Changing a nanobody against tubulin-specific chaperone A

The target is tubulin-specific chaperone A from Trichonephila clavata: MSKEILVVLNRKRGSVKTQLTRIKDFINNPDEKDKIKLELKMDTLKSLRIKLSDIRNEYYEVVTKESDLEPLELEILDLEDDCEDIQSSSMEKFAELSQLL

The starting binder is a nanobody, numbered sequentially along its chain like the target: QVQLVESGGGSAQPGGSLRLSCAVSGSSVNIRALGWFRQAPGKQRELVARIWSRDGSTNYADSVKGRFTISRDNGWNTVYLQSNSLKPEDSAVYYCNVPARDLEDKRREAYWGQGTQVTVSS

This is the structural model for those sequences.
Amino acid sequence: MSKEILVVLNRKRGSVKTQLTRIKDFINNPDEKDKIKLELKMDTLKSLRIKLSDIRNEYYEVVTKESDLEPLELEILDLEDDCEDIQSSSMEKFAELSQLL
Amino acid sequence: QVQLVESGGGSAQPGGSLRLSCAVSGSSVNIRALGWFRQAPGKQRELVARIWSRDGSTNYADSVKGRFTISRDNGWNTVYLQSNSLKPEDSAVYYCNVPARDLEDKRREAYWGQGTQVTVSS
């Protein structure tokens, strides 16, 4: 198993987490009302969900021991939950911004 | 909480087949993934197969690809491992496992069954 592949995968996962946090902060900011910016964030979320699925599949190609795999699986599941929460929140904010106009 | 009970283990000859089952019961926890691990004597427990509920995707250890198939029933009441073309090196205790997902269990511990022995003779 290549240690370098795991380092790259862990960095990709961290980048996804950072970008999800930025989207979450945008959605939760009541002063942010730009509907076009929101649509761009929702497109980014779609891209991040695909990337997260690819990262998950790559982890299974390089990690088989249970003790090594478990913490990675938990991190992936947490990020997948974040994606679902952010998807729901973005739809709510989109509806709210559409009603104000 | 989730309870997992494996069955279907036993003895097989090389080239034979066994169908392992994992009965899933307990609280209304939504299962997001279930997998099979195995542990041979003197070795660490290792992944055999995983199945994911969101997209139905599967992952297999290289040592079992093309020989083993993980599947589930529609309600996640039972998850199966169809183990074909068995080899002596497949002999191990097989465990089913659910990663901890915690709306109801703040400990964030994985759930494990008691295990079922698979023995492939020469």
């Amino acid at each position: 198993m290549s240690k370098e592949i795991l380092v790259v995968l862990n960095r990709k996962r961290g980048s996804v987490k950072t970008q999800l946090t930025r989207i979450k902060d945008f959605i939760n900011n009541p002063d942010e009302k730009d509907k076009i910016k929101l649509e761009l964030k929702m497109d980014t979320l779609k891209s991040l969900r695909i990337k997260l699925s690819d990262i998950r599949n790559e982890y299974y190609e390089v990690v088989t021991k249970e003790s090594d795999l478990e913490p990675l699986e938990l991190e992936i599941l947490d990020l997948e939950d974040d994606c679902e929460d952010i998807q729901s929140s973005s739809m709510e904010k989109f509806a709210e911004l559409s009603q104000l106009l | 909480q989730v309870q997992l009970v494996e069955s279907g283990g036993g003895s097989a000859q090389p080239g034979g087949s066994l169908r392992l089952s994992c009965a899933v019961s307990g609280s209304s926890v939504n299962i997001r993934a279930l997998g099979w691990f195995r542990q041979a004597p003197g070795k660490q427990r290792e992944l055999v197969a995983r199945i994911w509920s969101r997209d139905g995707s599967t992952n297999y250890a290289d040592s079992v690809k093309g020989r083993f198939t993980i599947s589930r029933d529609n309600g996640w009441n039972t998850v199966y491992l169809q183990s074909n073309s068995l080899k002596p090196e497949d002999s191990a205790v097989y465990y089913c496992n659910v990663p901890a997902r915690d709306l109801e269990d703040k400990r964030r511990e994985a759930y494990w069954g008691q295990g079922t022995q698979v023995t492939v003779s020469s």

All structures and effects on binding described here are computed predictions, not measurements.

In trial 1, the binder is altered by p.Arg32Lys + p.Arg54Thr + p.Ala100Pro. Its predicted grip stays about the same, and the starting design remains the running best. In CDR1, Lys32 keeps arginine's salt bridge to target Asp81 and adds one to Glu84. In CDR2, Thr54 removes a positive charge from beside target Arg49, while CDR3's Pro100 settles against target Leu74. The loss of binder Arg101's bridge to target Asp78 may offset these gains.

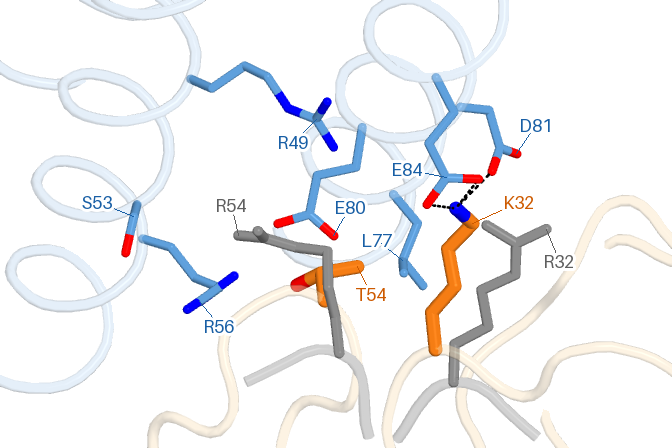
The p.Arg54Thr and p.Arg32Lys changes near target Arg49, Glu80, Asp81 and Glu84, with old side chains gray, new ones orange and target residues blue. In every panel, a dashed line is a polar contact in that particular model; the description keeps to bonds found in a majority of the models.

In trial 2, p.Arg50Asn + p.Asn59Asp + p.Arg101Val is expected to weaken binding greatly, and is dropped. Binder Arg50 and Asn59, both in CDR2, had rested against target Tyr60, and the two arginines had paired with target Glu73 and Asp78. The variant cannot be placed reliably. Removing positive charges and adding a negative one plausibly suits this acidic surface poorly.

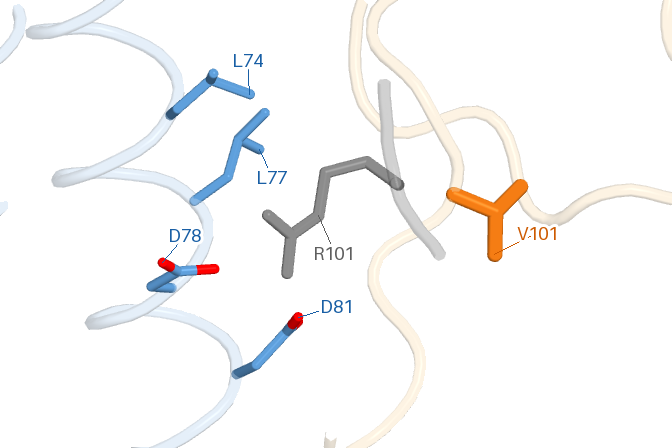
The p.Arg101Val change near target Asp78 and Asp81, with the variant laid onto the earlier pose.

In trial 3, p.Arg32Pro + p.Arg101Tyr may render the binder about as potent at binding as the running best, which stays. Both positions lose their salt bridges: Pro32 lies against target Leu77, and Tyr101 finds no lasting partner. CDR3's Arg108, however, now pairs with target Asp81, suggesting that nearby basic residues can cover for each other.

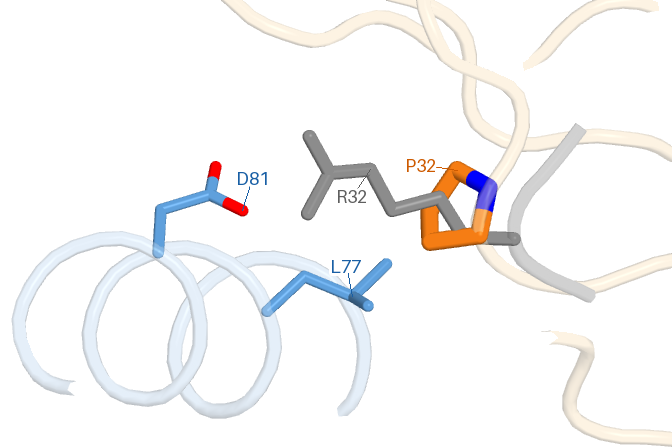
The p.Arg32Pro change near target Leu77 and Asp81.

Swapped into the running best in trial 4, p.Ala100Phe + p.Arg101Lys + p.Arg108Ser leaves predicted binding much as it was, and is not kept. Lys101 pairs with target Asp81 instead of Asp78, which now takes a hydrogen bond from binder Ser108. The large ring of Phe100 makes no consistent contact.

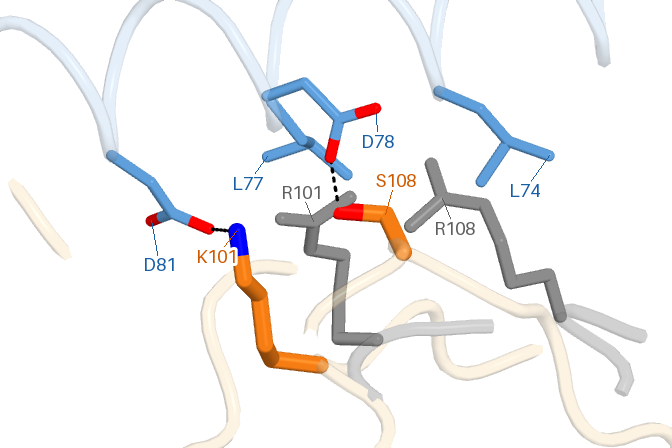
The p.Arg101Lys and p.Arg108Ser changes near target Leu74, Asp78 and Asp81.

In trial 5, binding after p.Arg54Ser + p.Ala110Ser is predicted to be better than that of the running best, so both changes carry forward. Ser54 ends the close approach to target Arg49, while binder Asp55 gains a hydrogen bond to target Ser53 and binder Trp52 reaches target Glu80. CDR3's Ser110, like alanine, only grazes target Glu70. Relieved repulsion may help, but Thr54 offered that too without a net gain, so the cause is uncertain.

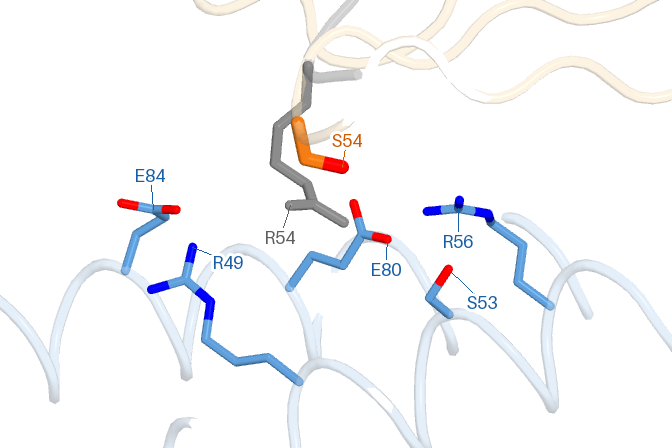
The p.Arg54Ser change near target Arg49, Ser53, Arg56 and Glu80.

In trial 6, the binder is altered by p.Asp55Tyr + p.Arg101Tyr + p.Ser110Arg. Its modelled grip loosens sharply, and the changes are discarded. No dependable pose emerges. Tyrosines cannot reproduce the salt bridges from binder Asp55 to target Arg56 or from binder Arg101 to target Asp81. Since Tyr101 was tolerated earlier, suspicion leans toward the lost aspartate or the bulky Arg110.

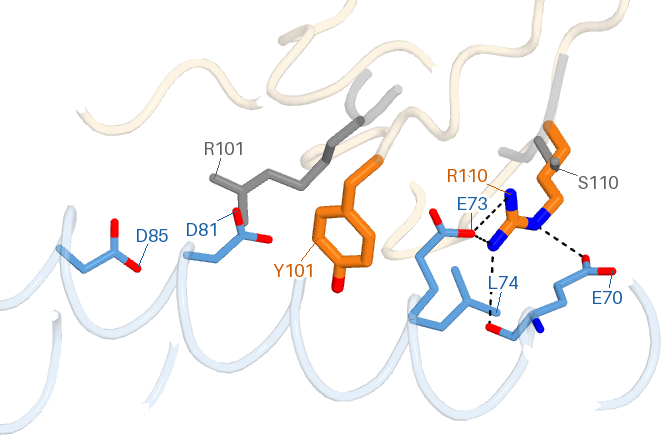
The p.Ser110Arg and p.Arg101Tyr changes near target Glu70, Leu74 and Asp81.

In trial 7, p.Ala33Val + p.Arg101Lys + p.Arg108His is expected to improve binding, and becomes the running best. In CDR1, Val33 reaches target Leu77, which alanine did not steadily touch. Lys101 lies against the same leucine and pairs with target Asp78 as well as Asp81, while His108 gives up arginine's bridges to those acids. Lys101 brought no gain in trial 4, so the added hydrophobic contact or the combination may matter.

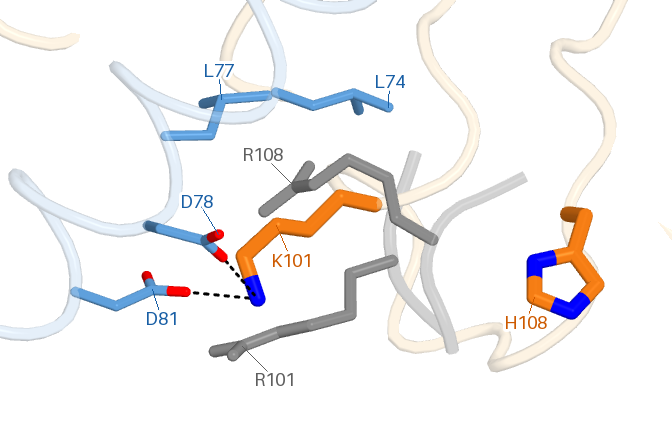
The p.Arg101Lys and p.Arg108His changes near target Leu77, Asp78 and Asp81, with the old binder laid onto the new pose.

In trial 8, p.Pro99Gln + p.Lys101Asp may render the binder far less potent at binding than the running best, and is set aside. The binder adopts a different pose, with CDR3 position 99 leaving target Leu77 for Ile36 and Asp101 making no stable contact. An acid placed where lysine paired with target Asp78 and Asp81 would probably be repelled.

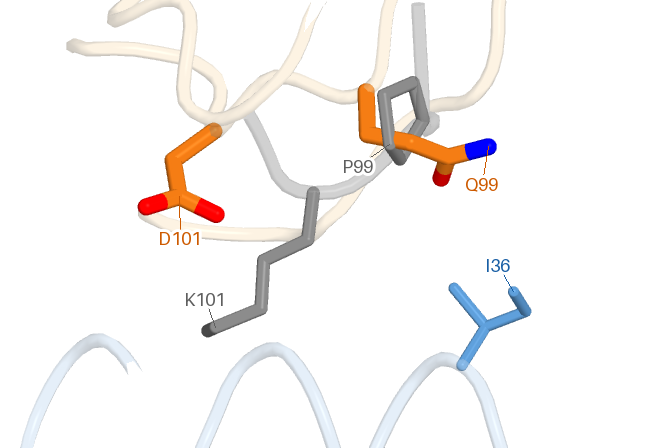
The p.Lys101Asp and p.Pro99Gln changes with target Ile36, the old binder laid onto the new pose.

Swapped into the running best in trial 9, p.Arg32Ser + p.Asp55Asn + p.Asp102Ser impairs predicted binding and is not kept. Ser32 loses the bridge to target Asp81, and Asn55 loses both target Ser53 and Arg56. CDR3's Asp102 had little contact to lose. Asparagine is close to aspartate in shape, so the missing charge at binder position 55 may be important.

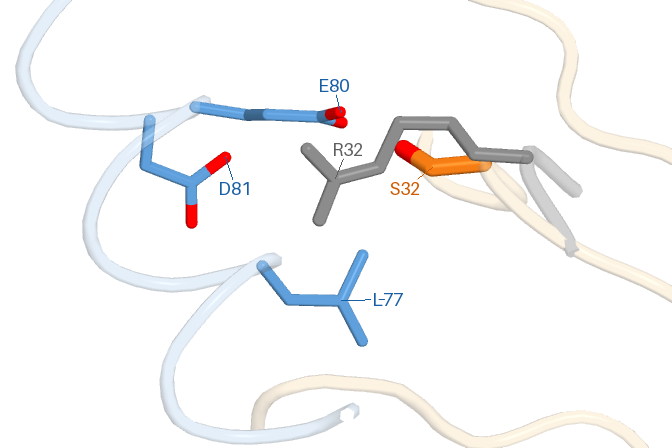
The p.Arg32Ser change near target Leu77, Glu80 and Asp81.

In trial 10, binding after p.Val33Ile + p.Ser57Val + p.Pro99Ile is predicted to be far better than that of the running best, and all three carry forward. Ile33 extends from target Leu77 to Glu73, and Ile99 covers target Glu73, Leu74 and Leu77. Binder Trp52 also reaches target Glu73, and binder His108 hydrogen-bonds to target Asp78, though CDR2's Val57 gives up serine's hydrogen bond to target Arg56. The isoleucines probably bury this helix face more fully, including the carbon stem of the glutamate, but no change is tested alone.

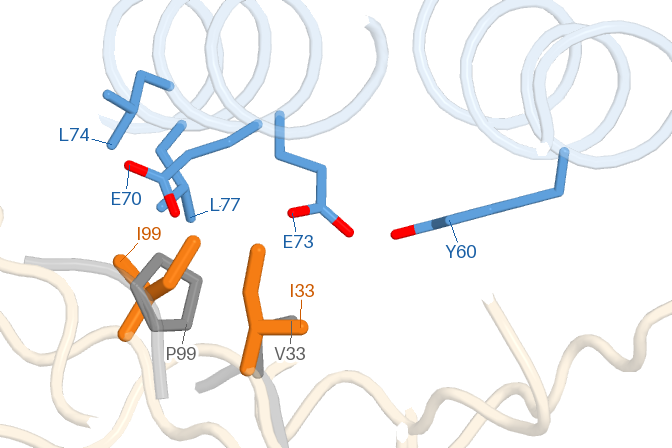
The p.Pro99Ile and p.Val33Ile changes near target Glu73, Leu74 and Leu77.

In trial 11, the binder is altered by p.Ser54Arg + p.Asn59Tyr + p.Ile99Gln. Its computed grip holds about level, and the running best stands. Gln99 trades isoleucine's hydrophobic contacts for a hydrogen bond to target Glu73. Possibly in compensation, Arg54 now pairs with target Glu80 and Asp81, and Tyr59 spreads over target Arg56, Asn57 and Tyr60. Neither Gln99 nor Arg54 is therefore a liability in every setting.

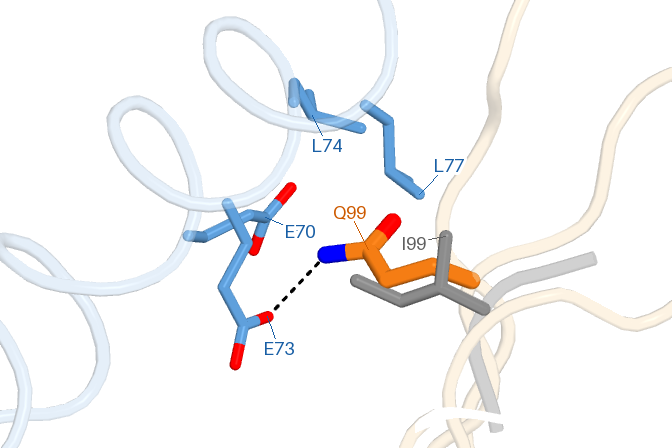
The p.Ile99Gln change near target Glu73, Leu74 and Leu77.

In trial 12, p.Arg50His + p.Asp55Tyr + p.Lys101Arg is expected to weaken binding greatly, and is dropped. Arg101 keeps the bridge to target Asp81. His50 still meets target Tyr60 but holds Glu73 by a hydrogen bond instead of a salt bridge, and Tyr55 merely brushes target Arg56. The lost CDR2 charge pairs are the likeliest cause.

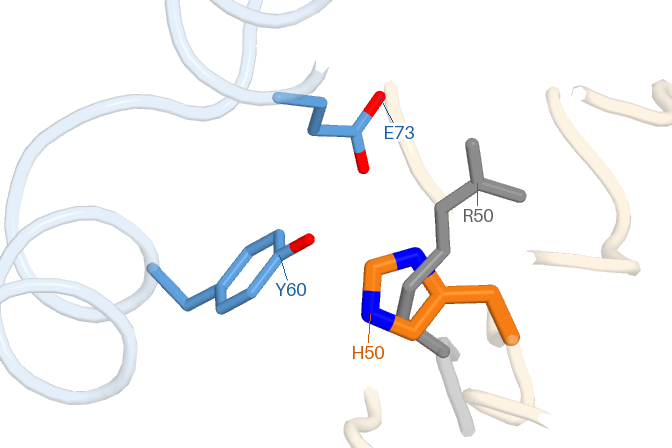
The p.Arg50His change near target Tyr60 and Glu73.

In trial 13, p.Ser28Gly + p.Asp105Thr + p.His108Lys may render the binder about as potent at binding as the running best, which stays. Binder positions 28 in CDR1 and 105 in CDR3 have no lasting target contact before or after. Lys108 turns histidine's hydrogen bonds to target Asp78 and Asp81 into salt bridges, with no evident benefit.

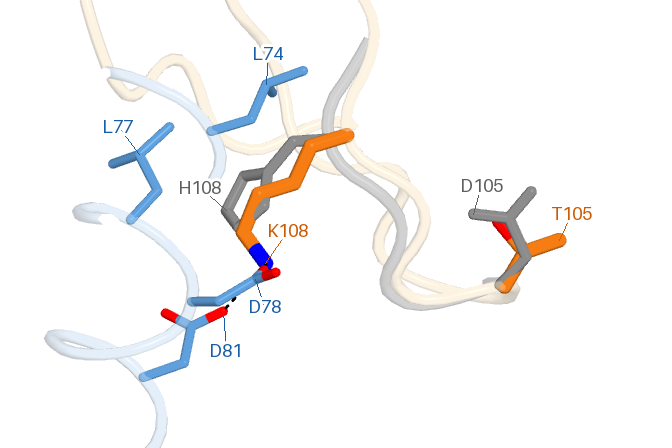
The p.His108Lys and p.Asp105Thr changes, with target Leu77, Asp78 and Asp81.

Swapped into the running best in trial 14, p.Ile33Met + p.Ser110Phe impairs predicted binding and is discarded. Met33 touches the same target residues as isoleucine. Phe110 replaces the hydrogen bond that serine now makes to target Glu70 with contact against Glu70 and Leu74. Binder Ile99 loses target Leu74 and binder Trp52 loses target Glu73, hinting that the new side chains disturb a close fit.

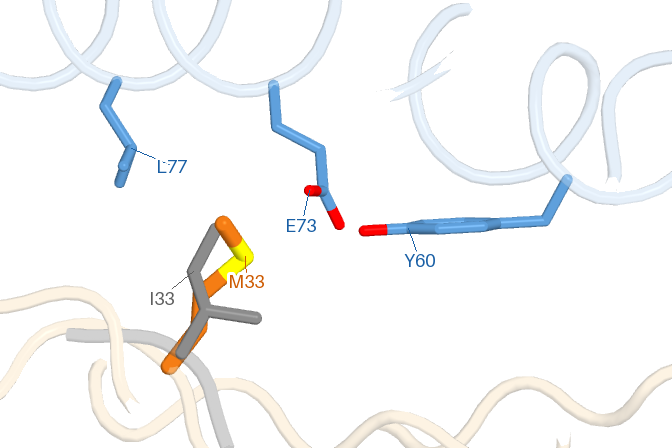
The p.Ile33Met change near target Tyr60, Glu73 and Leu77.

In trial 15, binding after p.Arg32Lys + p.Val57Phe + p.Ile99Trp is predicted to be on par with that of the running best, which is retained. Phe57 lies across target Arg56, Asn57 and Tyr60, where valine made little contact. Trp99 keeps isoleucine's partners, adds target Glu70 and hydrogen-bonds to Glu73. Lys32 loses arginine's bridges to target Glu80 and Asp81, perhaps cancelling the benefit.

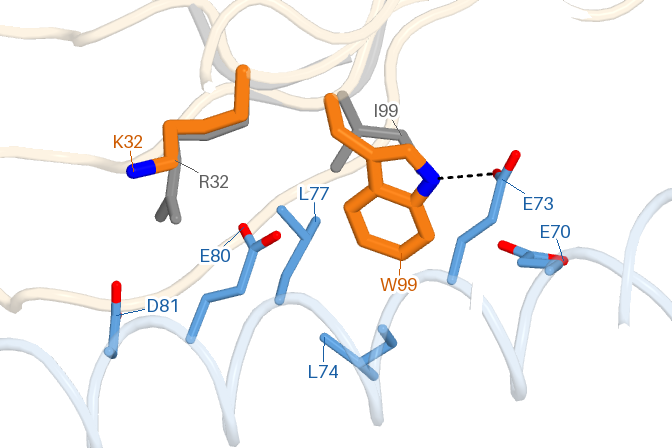
The p.Ile99Trp and p.Arg32Lys changes near target Glu70, Glu73, Leu77, Glu80 and Asp81.

In trial 16, the binder is altered by p.Ile33Tyr + p.Ile99Phe. Its predicted grip loosens drastically, and both changes are dropped. Both isoleucines had rested on target Glu73 and Leu77, and the variant has no trustworthy pose. Since tryptophan was accommodated at binder position 99, crowding by Tyr33, or by the two rings together, seems more likely than a problem with Phe99 alone.

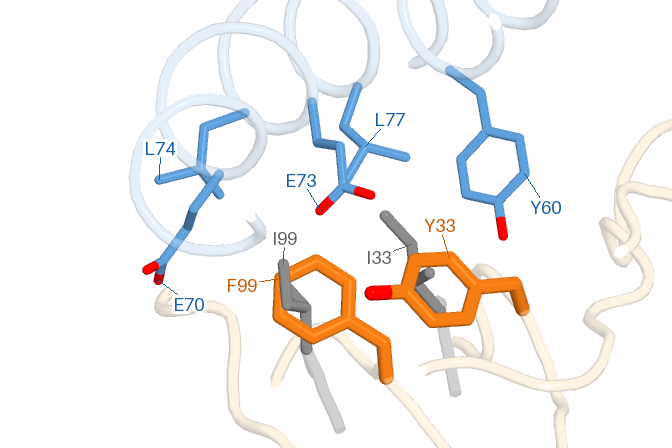
The p.Ile99Phe and p.Ile33Tyr changes near target Tyr60, Glu73, Leu74 and Leu77.

In trial 17, p.Arg50Glu + p.Trp52Asn + p.Asn59Leu is expected to weaken binding greatly, and is set aside. Glu50 puts a negative charge beside target Glu73, its former salt-bridge partner. Asn52 only skims target Arg56, where tryptophan spanned Arg56, Tyr60, Glu73, Ile76, Leu77 and Glu80. Leu59 keeps target Tyr60 but loses the hydrogen bond to Asn57. Repulsion and lost burial probably both contribute.

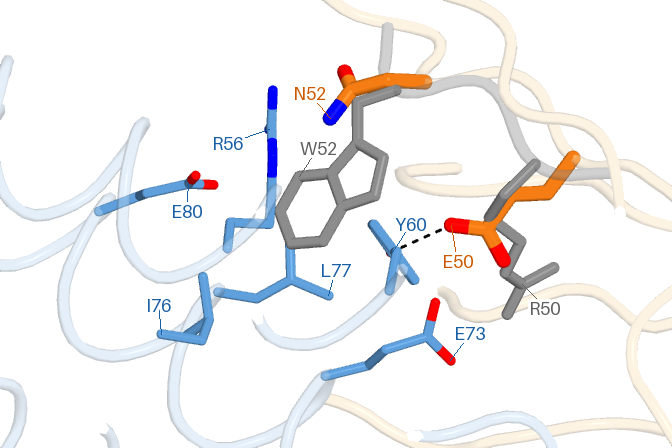
The p.Trp52Asn and p.Arg50Glu changes near target Arg56, Tyr60, Glu73, Ile76, Leu77 and Glu80.

In trial 18, p.Arg50Tyr + p.Asn59Thr + p.His108Lys may render the binder far less potent at binding than the running best, and is not kept. Tyr50 and Thr59 still touch target Tyr60 but lose their respective links to target Glu73 and Asn57. Lys108 pairs with the same acids as in trial 13, where it was tolerated. That points to the CDR2 changes, probably the loss of Arg50.

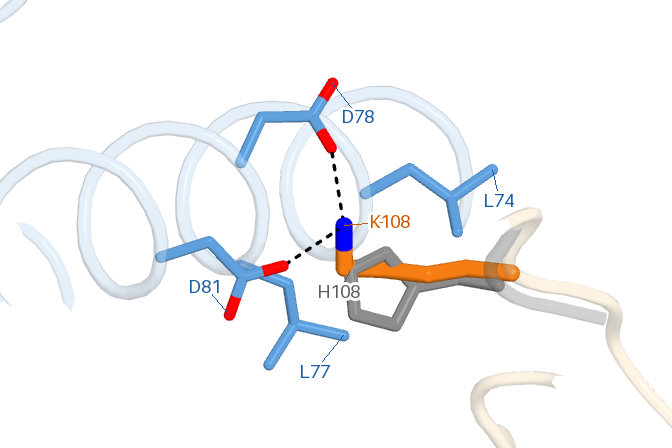
The p.His108Lys change near target Leu77, Asp78 and Asp81.

Swapped into the running best in trial 19, p.Val57Trp + p.Asn59Tyr + p.His108Tyr hardly alters predicted binding, and is not adopted. Trp57 covers target Arg56, Asn57 and Tyr60, while Tyr59 hydrogen-bonds to the backbone of target Tyr60. Tyr108 adds contact with target Leu74 but loses the hydrogen bond to Asp78. Binder framework residues Phe37, Gln44 and Arg45 lose contacts with target Leu69, Lys65 and Glu66, respectively, which may offset the gains.

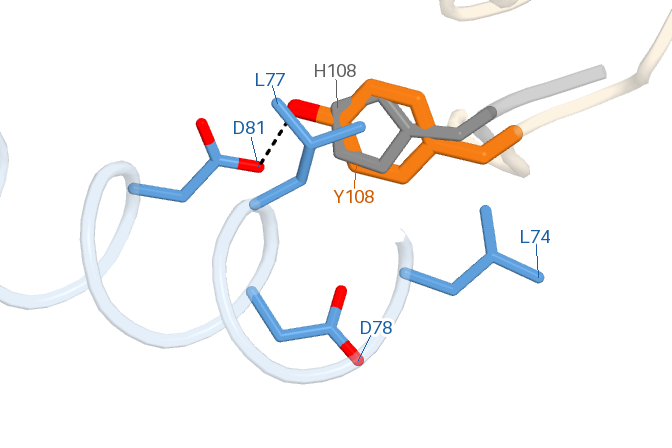
The p.His108Tyr change near target Leu74, Leu77, Asp78 and Asp81.

The best design overall comes from trial 10 and is predicted to bind far better than the start, with a confidently modelled interface. It carries p.Ala33Ile + p.Arg54Ser + p.Ser57Val + p.Pro99Ile + p.Arg101Lys + p.Arg108His + p.Ala110Ser.

Its sequence is: QVQLVESGGGSAQPGGSLRLSCAVSGSSVNIRILGWFRQAPGKQRELVARIWSSDGVTNYADSVKGRFTISRDNGWNTVYLQSNSLKPEDSAVYYCNVIAKDLEDKRHESYWGQGTQVTVSS

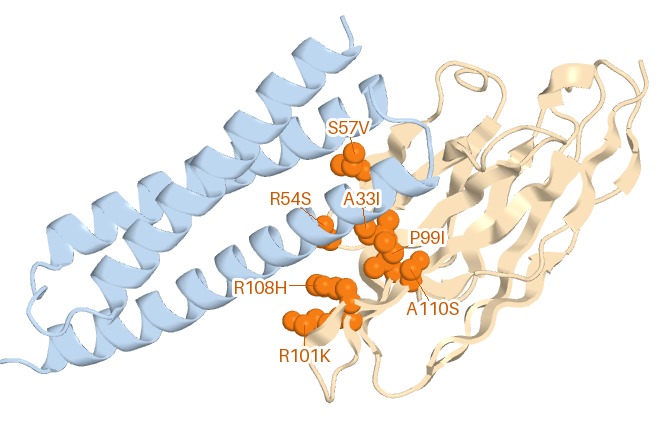
The whole final complex, with the target pale blue, the binder pale orange and side chains that differ from the start as orange spheres.

The predictions favor a binder that covers the helical surface around target Tyr60, Glu73, Leu74 and Leu77 with hydrophobic side chains: Trp52, with isoleucines at binder positions 33 and 99. Position 99 can also take tryptophan or glutamine alongside other changes. Around this core, they favor binder Arg50 against target Glu73 and binder Asp55 against target Arg56. Every variant replacing either fares worse, though always with other changes present.

Target Asp78, Glu80 and Asp81 suit basic or hydrogen-bonding partners, supplied by binder Arg32, Lys101 and His108 with some freedom of substitution. A small serine at binder position 110 suits target Glu70, and asparagine or tyrosine at 59 suits target Tyr60. Framework residues Phe37, Gln44, Arg45, Leu47 and Trp112, never varied here, hold the target stretch from Thr64 to Leu69.

The predictions argue against acids at binder positions 50 and 101, shrinking Trp52, bulky residues at 110, and rings at 33 and 99 together. Aromatic side chains at 57 and 108 appear tolerated, but their extra contact brings no net predicted gain in the combinations tried.